A phenylalanine on a loop, just past a helix that carries two more, is the most distinctive residue of the site examined here. The target was an IPExxxVDY family protein from Flavobacterium, or possibly one domain of it, and the binder was a 116-residue nanobody. All structures and outcomes described here were computed, and none was measured in an assay.

Target sequence: MKNLFRQKRTTVNTIELIDYPSNSLGFHLGQYLFKKGFNPCTILEKEDIYRLLITKDTSVKEQFGMYFYLFGNGDASFDTLSEMLVGLLAYPFDIKHFCNQYKAGKNALRFYDLDHYKMLHLPLDRIKDTFLIR

Starting nanobody: QVQLQESGGGLVQAGGSLRLSCVASGRSISNDLTVWFRQAPGKERKFVAAIWGGSTFYAESVKGRFTISRDNAKNTVHLQMNSLKPEDTAVYYCHSVDFDRPEKYWGKGTQVTVSS

Backbone model:
């Protein structure tokens, strides 16, 4: 019963991110979202956190690769598997990249199902080192 | 040693106007994300308006009444506040963020009081 209270969803507006410590996940998310032109009142979504942690750029191929990474990390949800299929149909000649992303996610420690909103104050480099996100 | 200095606050009757200015010294803030926040007594600081590059952003409560603008020649960001209401009463803070250095700066605030 008490574990249900630890799973409560929190909301964080994009504007709140700029006041996090400069080396933190939150501050880097703020820069990323403002560069994309997001409204400061937009609520931070979990997918944006994954994109910052996993992808190296904003390309559509990297976004599909992110789902292969998440699958390797343990996320076998219908949404993840569906996006992986779309990625294979959209980028059939990039299977090696997608396989490399799957392997990277498998080699990382499991993080996909954590409450990342509670990690916004933590240094981004520390998060990546702790979970072996390469 | 970057400093932000707000000015233009004061007492004004409901329906009136004020123009706030945030003047930066020590470096150019032309490429910064510059944000106006406000804080009423006993309440959390709230977003009002922001400007970055050519983009402007507004809290829903001030859209159509407030206008943020930048004068790069004077290294100044302005907040034009029209149709002021008693609920706009607060200390208004200028906040400037350079994501690339990175650096963040706060001004000391300017009081805006709107009476009925």
């Amino acid at each position: 019963m008490k574990n249900l209270f630890r799973q409560k969803r929190t909301t964080v507006n994009t504007i709140e991110l700029i006041d996090y410590p400069s080396n933190s996940l939150g501050f880097h998310l703020g820069q990323y979202l403002f560069k994309k032109g997001f409204n400061p009142c937009t609520i931070l979504e979990k997918e944006d956190i994954y994109r910052l942690l996993i992808t190296k750029d904003t390309s559509v191929k990297e976004q599909f690769g992110m789902y292969f990474y998440l699958f390797g990390n343990g996320d076998a949800s219908f949404d993840t598997l569906s996006e992986m299929l779309v990625g294979l149909l959209a980028y059939p000649f990039d299977i090696k990249h997608f396989c490399n992303q799957y392997k990277a996610g498998k080699n990382a420690l499991r993080f996909y199902d954590l409450d990342h909103y509670k990690m916004l104050h933590l240094p981004l480099d520390r998060i990546k080192d702790t979970f072996l996100i390469r | 040693q970057v400093q932000l200095q707000e000015s233009g606050g004061g007492l004004v009757q409901a329906g009136g106007s004020l123009r706030l200015s945030c003047v930066a010294s020590g470096r150019s803030i032309s490429n910064d994300l510059t944000v106006w926040f406000r804080q009423a007594p006993g309440k959390e600081r709230k977003f009002v308006a922001a400007i970055w590059g050519g983009s402007t952003f507004y809290a829903e409560s001030v859209k159509g009444r407030f206008t943020i603008s930048r004068d790069n020649a004077k290294n100044t960001v302005h907040l034009q506040m029209n149709s002021l209401k008693p609920e706009d009463t607060a200390v208004y803070y200028c906040h400037s963020v350079d994501f690339d250095r990175p650096e963040k700066y706060w001004g000391k605030g300017t009081q805006v009081t709107v009476s009925s």

Residues are numbered sequentially along each chain, without an antibody numbering scheme. The target's loop phenylalanine, Phe38, lay with Pro40 against the binder's CDR2. The binder's CDR3 covered the target's helical Ile18, Phe27 and Gln31 and reached the loop at Tyr20 and Ser22, while Leu33 of CDR1 touched the target's Ile18 and Phe34. Each mutant was built on the current lead, initially the starting nanobody, and compared with it.

Tyr58Leu left predicted affinity about the same and was not retained. Neither side chain made steady contact with the target from this CDR2 position.

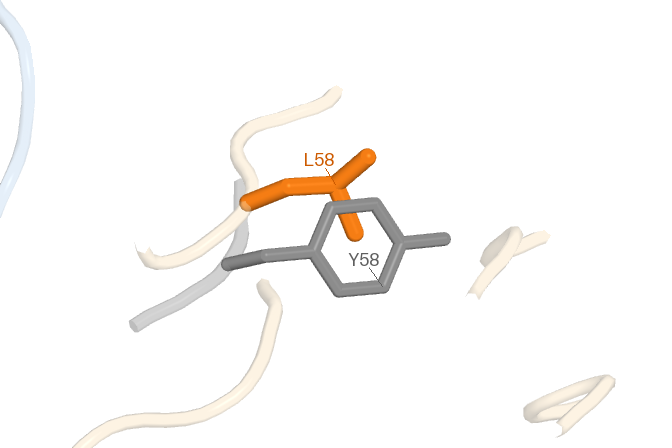
Tyr58Leu, with no target residue near enough to draw; close-ups show the old side chain in gray, the new one in orange and target residues in blue. In every panel, a dashed line is a polar contact in that particular model; the text follows the consensus of the predictions, so the two can differ.

Phe57Gly was predicted to bind more tightly and became the current lead. The CDR2 phenylalanine had rested against the target's Phe38 and Pro40, whereas glycine only grazed Pro40. Lost contact does not explain a gain, but removing the ring may have relieved crowding or let the loop settle differently.

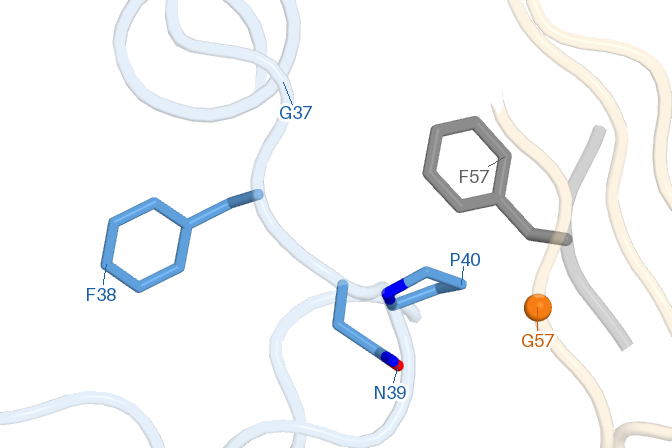
Phe57Gly beside the target's Phe38, Asn39 and Pro40.

Gly57Ile + Phe99Tyr was computed to be highly unfavorable and was discarded. The mutant could not be placed reliably on the target. In the lead, Phe99 of CDR3 covered the target's Ile18, Phe27, Gly30, Gln31 and Phe34, a largely nonpolar patch that might accommodate a hydroxyl poorly. A branched residue at 57 might equally have disturbed CDR2, and the two effects could not be separated.

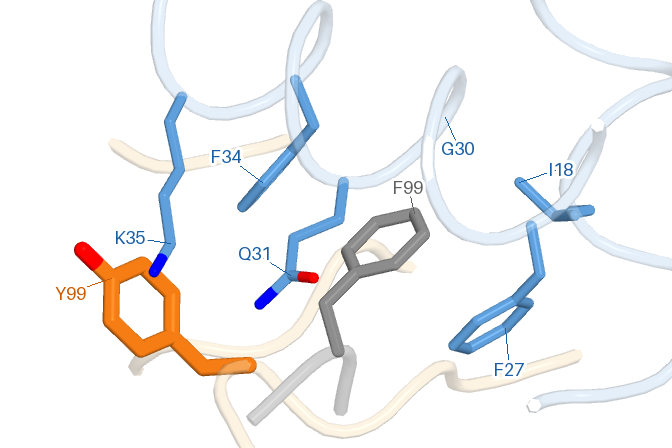
Phe99Tyr laid onto the earlier design's pose, among the target's Ile18, Phe27, Gln31 and Phe34.

Asn31Thr + Leu33Val lowered predicted affinity and was set aside. Position 31 of CDR1 had no lasting target contact with either residue. At 33, the shorter valine kept the target's Phe34 but no longer reached Ile18, a plausible cause that was not tested alone.

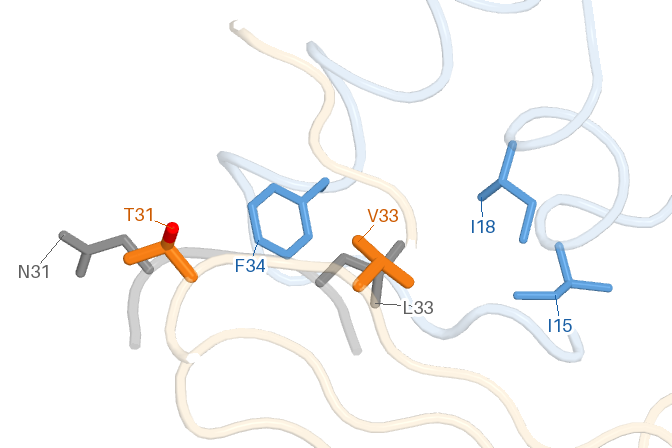
Asn31Thr + Leu33Val near the target's Ile15, Ile18 and Phe34.

Trp52Phe + Pro102Arg was predicted to stabilize the complex, and both changes passed into the current lead. In CDR2, tryptophan had contacted the target's Phe34, Phe38 and Pro40; the smaller ring kept both phenylalanines and exchanged Pro40 for Lys35. In CDR3, arginine preserved proline's packing on the target's Ser22 and Phe27, and added packing and a hydrogen bond with His28 as well as a backbone hydrogen bond to Ser22. Unlike proline, arginine has a backbone NH and a long polar side chain, which seems suited to this polar edge. Neither change could be credited individually.

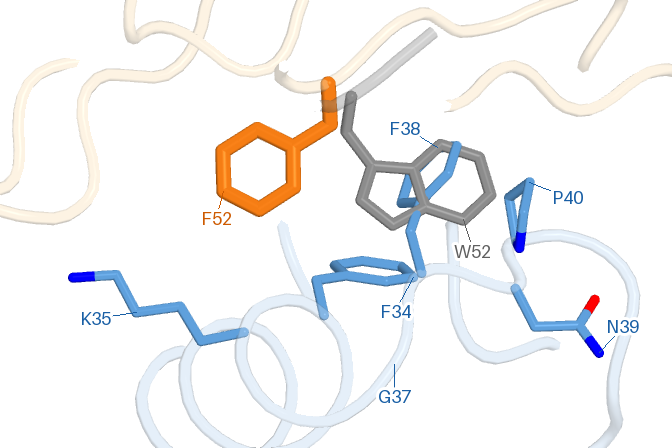
Trp52Phe with the target's Phe34, Lys35, Phe38 and Pro40.

Ala50Arg was predicted to bind much more weakly and was dropped. The CDR2 alanine had sat against the target's Phe38. Arginine instead lay on Phe34 and Pro40 and hydrogen-bonded to the Phe38 backbone, while the binder's Leu33, Phe52 and Ser55 all lost their packing on Phe38. The long, charged side chain apparently disrupted the cluster around that ring.

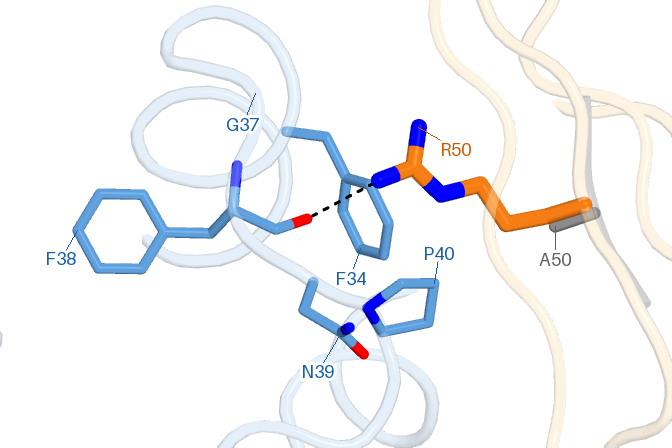
Ala50Arg beside the target's Phe34, Phe38 and Pro40.

Gly57Arg was computed to be roughly neutral, so glycine stayed. Where glycine had only brushed the target's Phe38 and Pro40, arginine packed against both and hydrogen-bonded to the Phe38 backbone. A large residue was therefore tolerated here, though the cost of ordering it may have offset its new contacts.

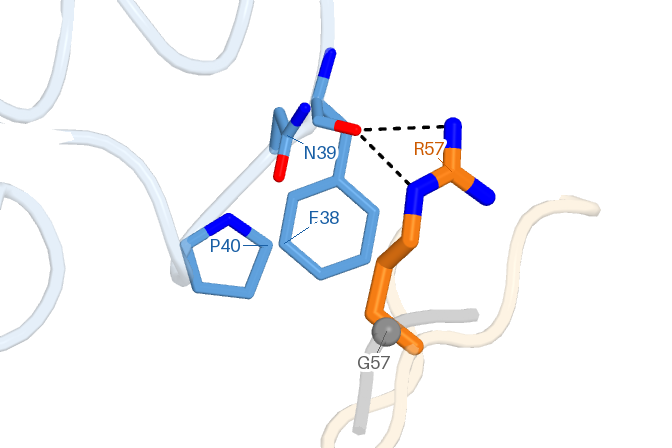
Gly57Arg next to the target's Phe38, Asn39 and Pro40.

Ser55Arg + Phe99Ile was far inferior by the score and was not carried forward. Arginine in CDR2 touched the target's Phe38, as serine had. Isoleucine kept the target's Gln31 and Phe34 and gained a backbone hydrogen bond to Gln31, but gave up Ile18, Phe27 and Gly30. The binder's Phe52 also left Lys35, and Arg102 lost its hydrogen bond to His28. The larger visible loss was at 99, although this mutant alone could not assign the cause.

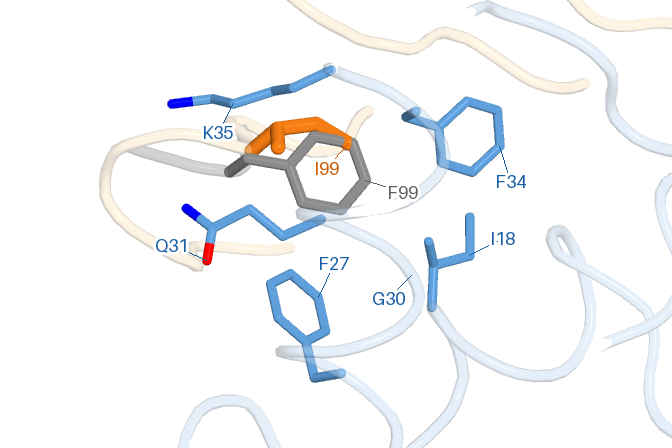
Phe99Ile among the target's Ile18, Phe27, Gln31 and Phe34.

With His95Asn, predicted affinity was essentially unchanged, and the lead was kept. The CDR3 histidine had hydrogen-bonded to the target's Asp19. Asparagine merely skimmed Ile18, which the binder's framework Phe37 now contacted. The bond to Asp19 thus appeared dispensable, or its loss was compensated.

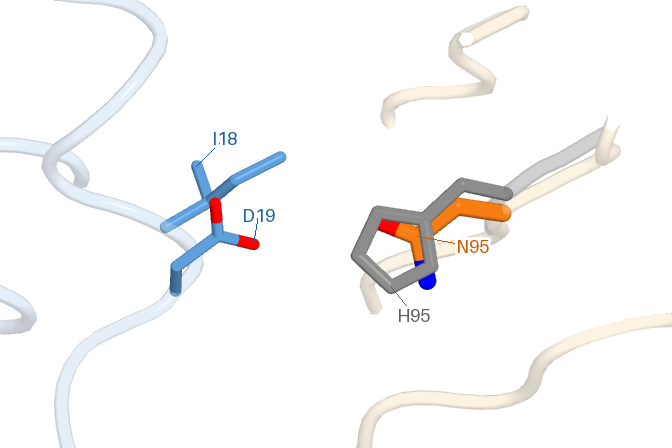
His95Asn near the target's Ile18 and Asp19.

Phe99Ile, made alone, was predicted to destabilize the complex and was rejected. Isoleucine touched the target's Gln31 and Lys35, again with a backbone hydrogen bond to Gln31, but left Ile18, Phe27, Gly30 and Phe34. The binder's Arg102 gained packing on Gln31, yet its hydrogen bond to His28 disappeared, as did the His95 bond to Asp19 and the Phe52 contact with Lys35. A branched side chain seemingly could not span the patch as a flat ring did. The penalty was smaller than that of Ser55Arg + Phe99Ile, suggesting that Arg55 had added a cost.

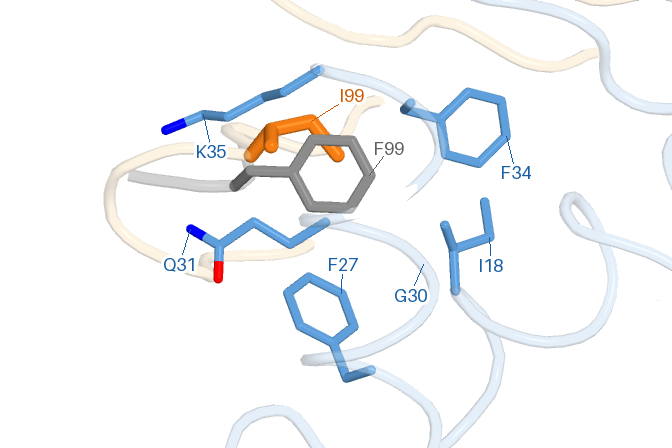
Phe99Ile with the target's Ile18, Phe27, Gln31, Phe34 and Lys35.

For Phe99Leu + Lys104Met, predicted affinity was much lower, and neither change was kept. Of the target residues under the phenylalanine, leucine retained only Gln31, adding a backbone hydrogen bond. Lys104 of CDR3 had lain across the target's Phe27 and hydrogen-bonded to the backbone of Ile18 and Tyr20; methionine reproduced only the packing. The binder's Ala50 gained Pro40, but Phe52 lost Lys35 and Arg102 lost its backbone bond to Ser22. Both changes plausibly contributed.

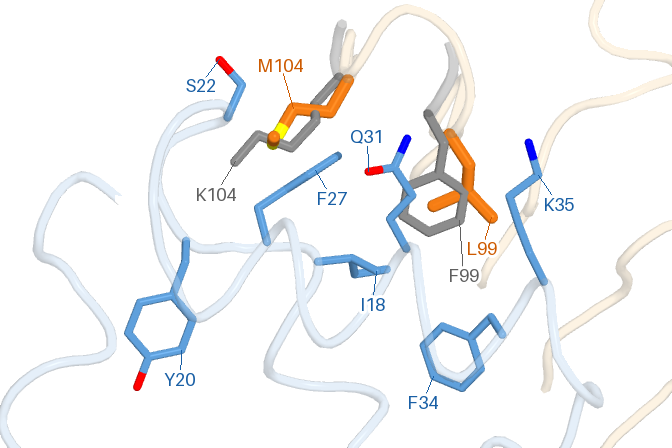
Phe99Leu + Lys104Met with the target's Ile18, Tyr20, Phe27 and Gln31.

Leu33Phe + Phe52His was computed to be strongly unfavorable and went no further. No dependable binding arrangement emerged. In the lead, both binder residues contacted the target's Phe34 and Phe38, so extra bulk at 33, a more polar ring at 52, or both may have upset this hydrophobic cluster.

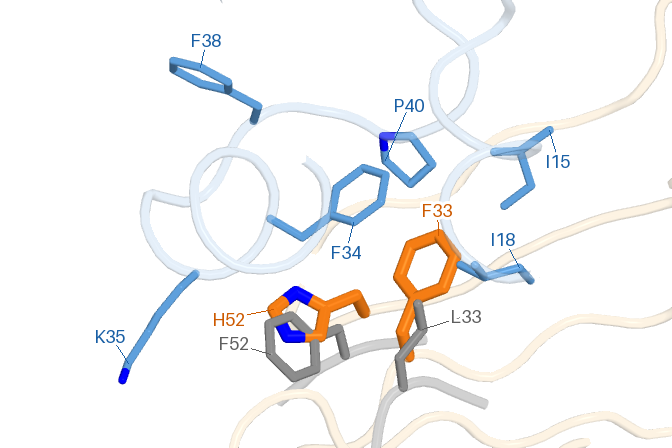
Leu33Phe + Phe52His with the target's Ile18, Phe34, Lys35 and Phe38.

Lys104Leu was predicted to bind more weakly, so lysine remained. Leucine still lay against the target's Phe27 but could not hydrogen-bond to the backbone of Ile18 and Tyr20, and the binder's Arg102 lost its backbone bond to Ser22. The same losses had accompanied methionine, suggesting that lysine's amino group helped fasten CDR3 to this stretch of the target.

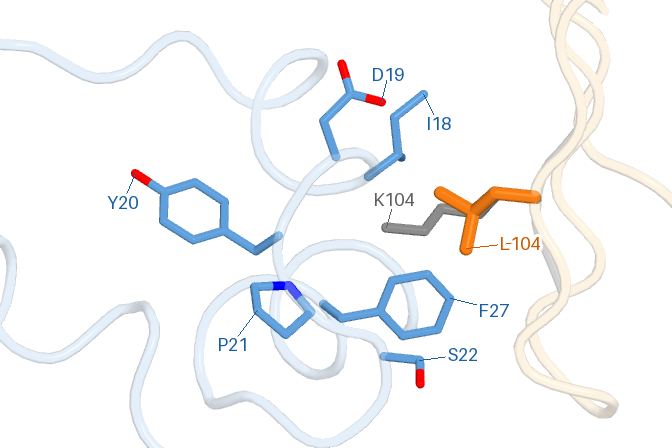
Lys104Leu beside the target's Ile18, Tyr20, Ser22 and Phe27.

His95Phe proved inferior by the score and was left behind. The ring traded the hydrogen bond to the target's Asp19 for packing on Ile18. The binder's Phe37 gained Ile15, but Val97 lost Ile18 and Phe52 lost Lys35. Because asparagine had shed the same hydrogen bond without penalty, the likelier problem was a larger nonpolar ring displacing Val97 or sitting too near the aspartate.

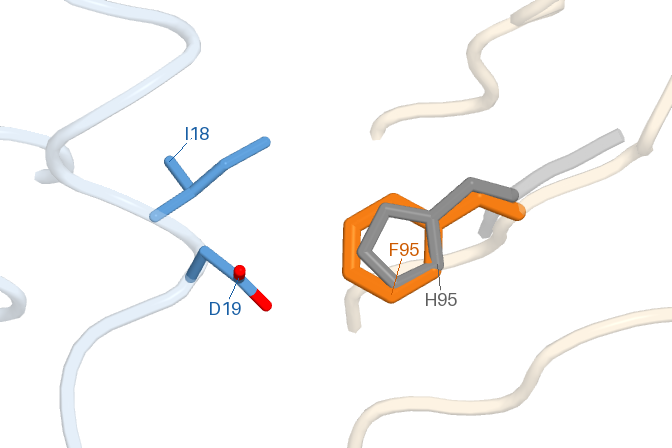
His95Phe near the target's Ile18 and Asp19.

Phe99Met was computed to be unfavorable and was not adopted. Methionine held the target's Gln31 and Phe34 and made a backbone hydrogen bond to Gln31, but missed Ile18, Phe27 and Gly30. The binder's His95 and Arg102 lost their hydrogen bonds to Asp19 and His28, respectively. Even a flexible hydrophobic chain appeared unable to replace the ring.

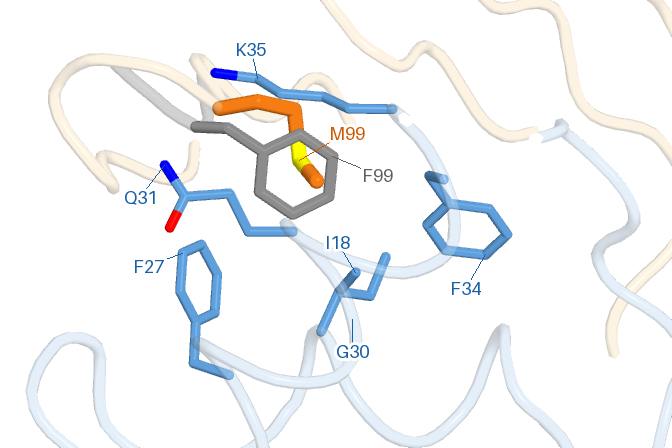
Phe99Met among the target's Ile18, Phe27, Gln31 and Phe34.

Tyr58Arg raised predicted affinity and became the current lead. Tyrosine and arginine each made only glancing contact with the target's Cys41, so the contacts did not account for the gain. Leucine had been neutral here in the starting nanobody, which leaves an effect of the added charge possible but unproven.

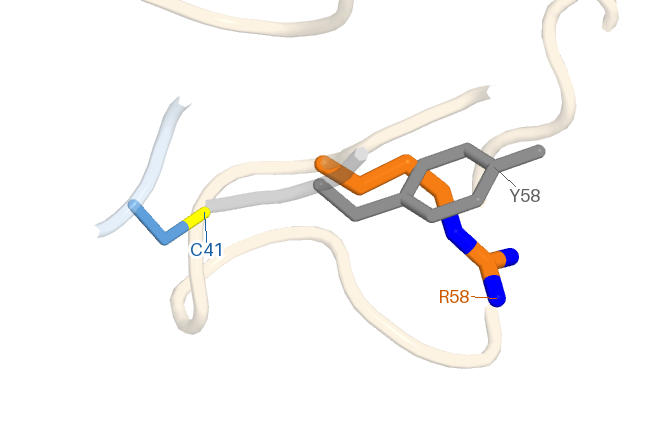
Tyr58Arg near the target's Cys41.

Phe52Gly was predicted to destabilize the complex severely and was discarded. The ring had bridged the target's Phe34, Lys35 and Phe38, while glycine scarcely reached Phe34. The binder's Leu33 lost Ile18, Ala50 slid from Phe38 to Pro40, and framework Phe47 moved from Pro40 to Cys41, while Phe99 gained a backbone hydrogen bond to Gln31. These shifts suggested that the ring also held its neighbors in register.

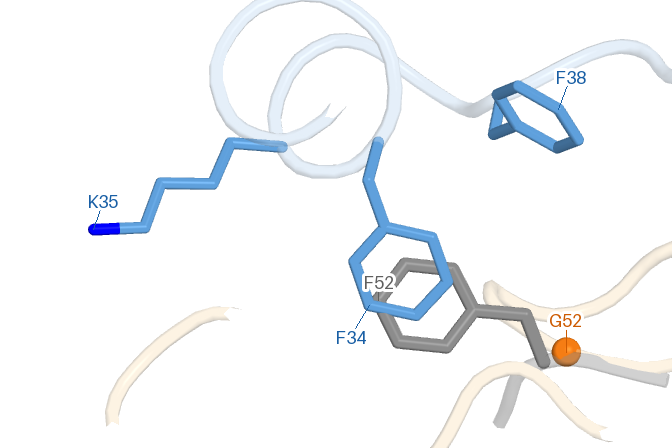
Phe52Gly with the target's Phe34, Lys35 and Phe38.

Phe52Glu was predicted to bind far more weakly, and phenylalanine was retained. Glutamate touched only the target's Phe38 and made no salt bridge with Lys35. The binder's Asp100 lost its own salt bridge to that lysine, and His95 lost packing on Ile18, although Phe37 gained Ile15. A carboxylate was probably a poor match for the aromatic surface, despite the positive charge nearby.

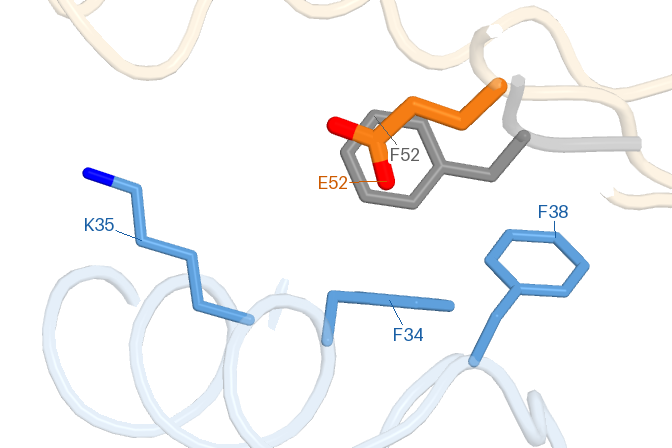
Phe52Glu with the target's Phe34, Lys35 and Phe38.

The best design overall combined Trp52Phe + Phe57Gly + Tyr58Arg + Pro102Arg. It was far superior to the starting nanobody by the score, and its interface was modelled with confidence.

Final nanobody: QVQLQESGGGLVQAGGSLRLSCVASGRSISNDLTVWFRQAPGKERKFVAAIFGGSTGRAESVKGRFTISRDNAKNTVHLQMNSLKPEDTAVYYCHSVDFDRREKYWGKGTQVTVSS

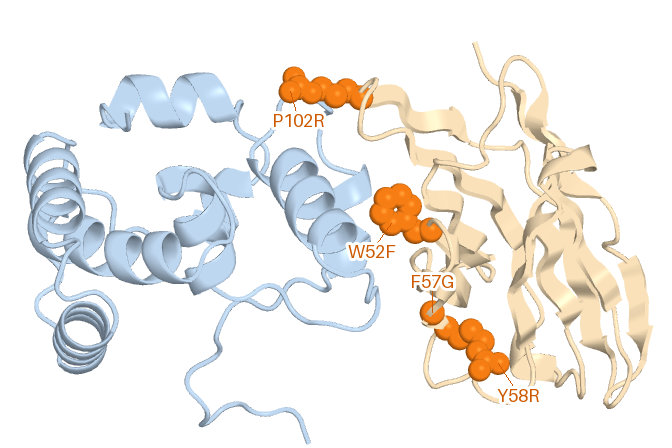
The whole final complex, with the target in pale blue, the binder in pale orange and side chains that differ from the start as orange spheres.

Against this target, the predictions favored two aromatic anchors on the binder: Phe99 across the target's Ile18, Phe27, Gly30, Gln31 and Phe34, and Phe52 against Phe34, Lys35 and Phe38. Around them, the preferred design kept a small residue at 50 and leucine at 33, with Val97 and Phe47 completing the nonpolar surface. At the edges, the predictions favored Lys104, bonded to the target's backbone at Ile18 and Tyr20. The final model also placed the binder's Arg102 against Ser22 and His28 and its Asp100 against Lys35, though neither was tested alone. Position 95 accepted histidine or asparagine, position 57 accepted glycine or arginine, and arginine was favored at 58 for reasons that remained unclear. The predictions argued against aliphatic side chains at 99, glycine or glutamate at 52, arginine at 50, phenylalanine at 57 or 95, and a purely hydrophobic residue at 104. New hydrogen bonds did not make up for lost packing on the target's phenylalanines.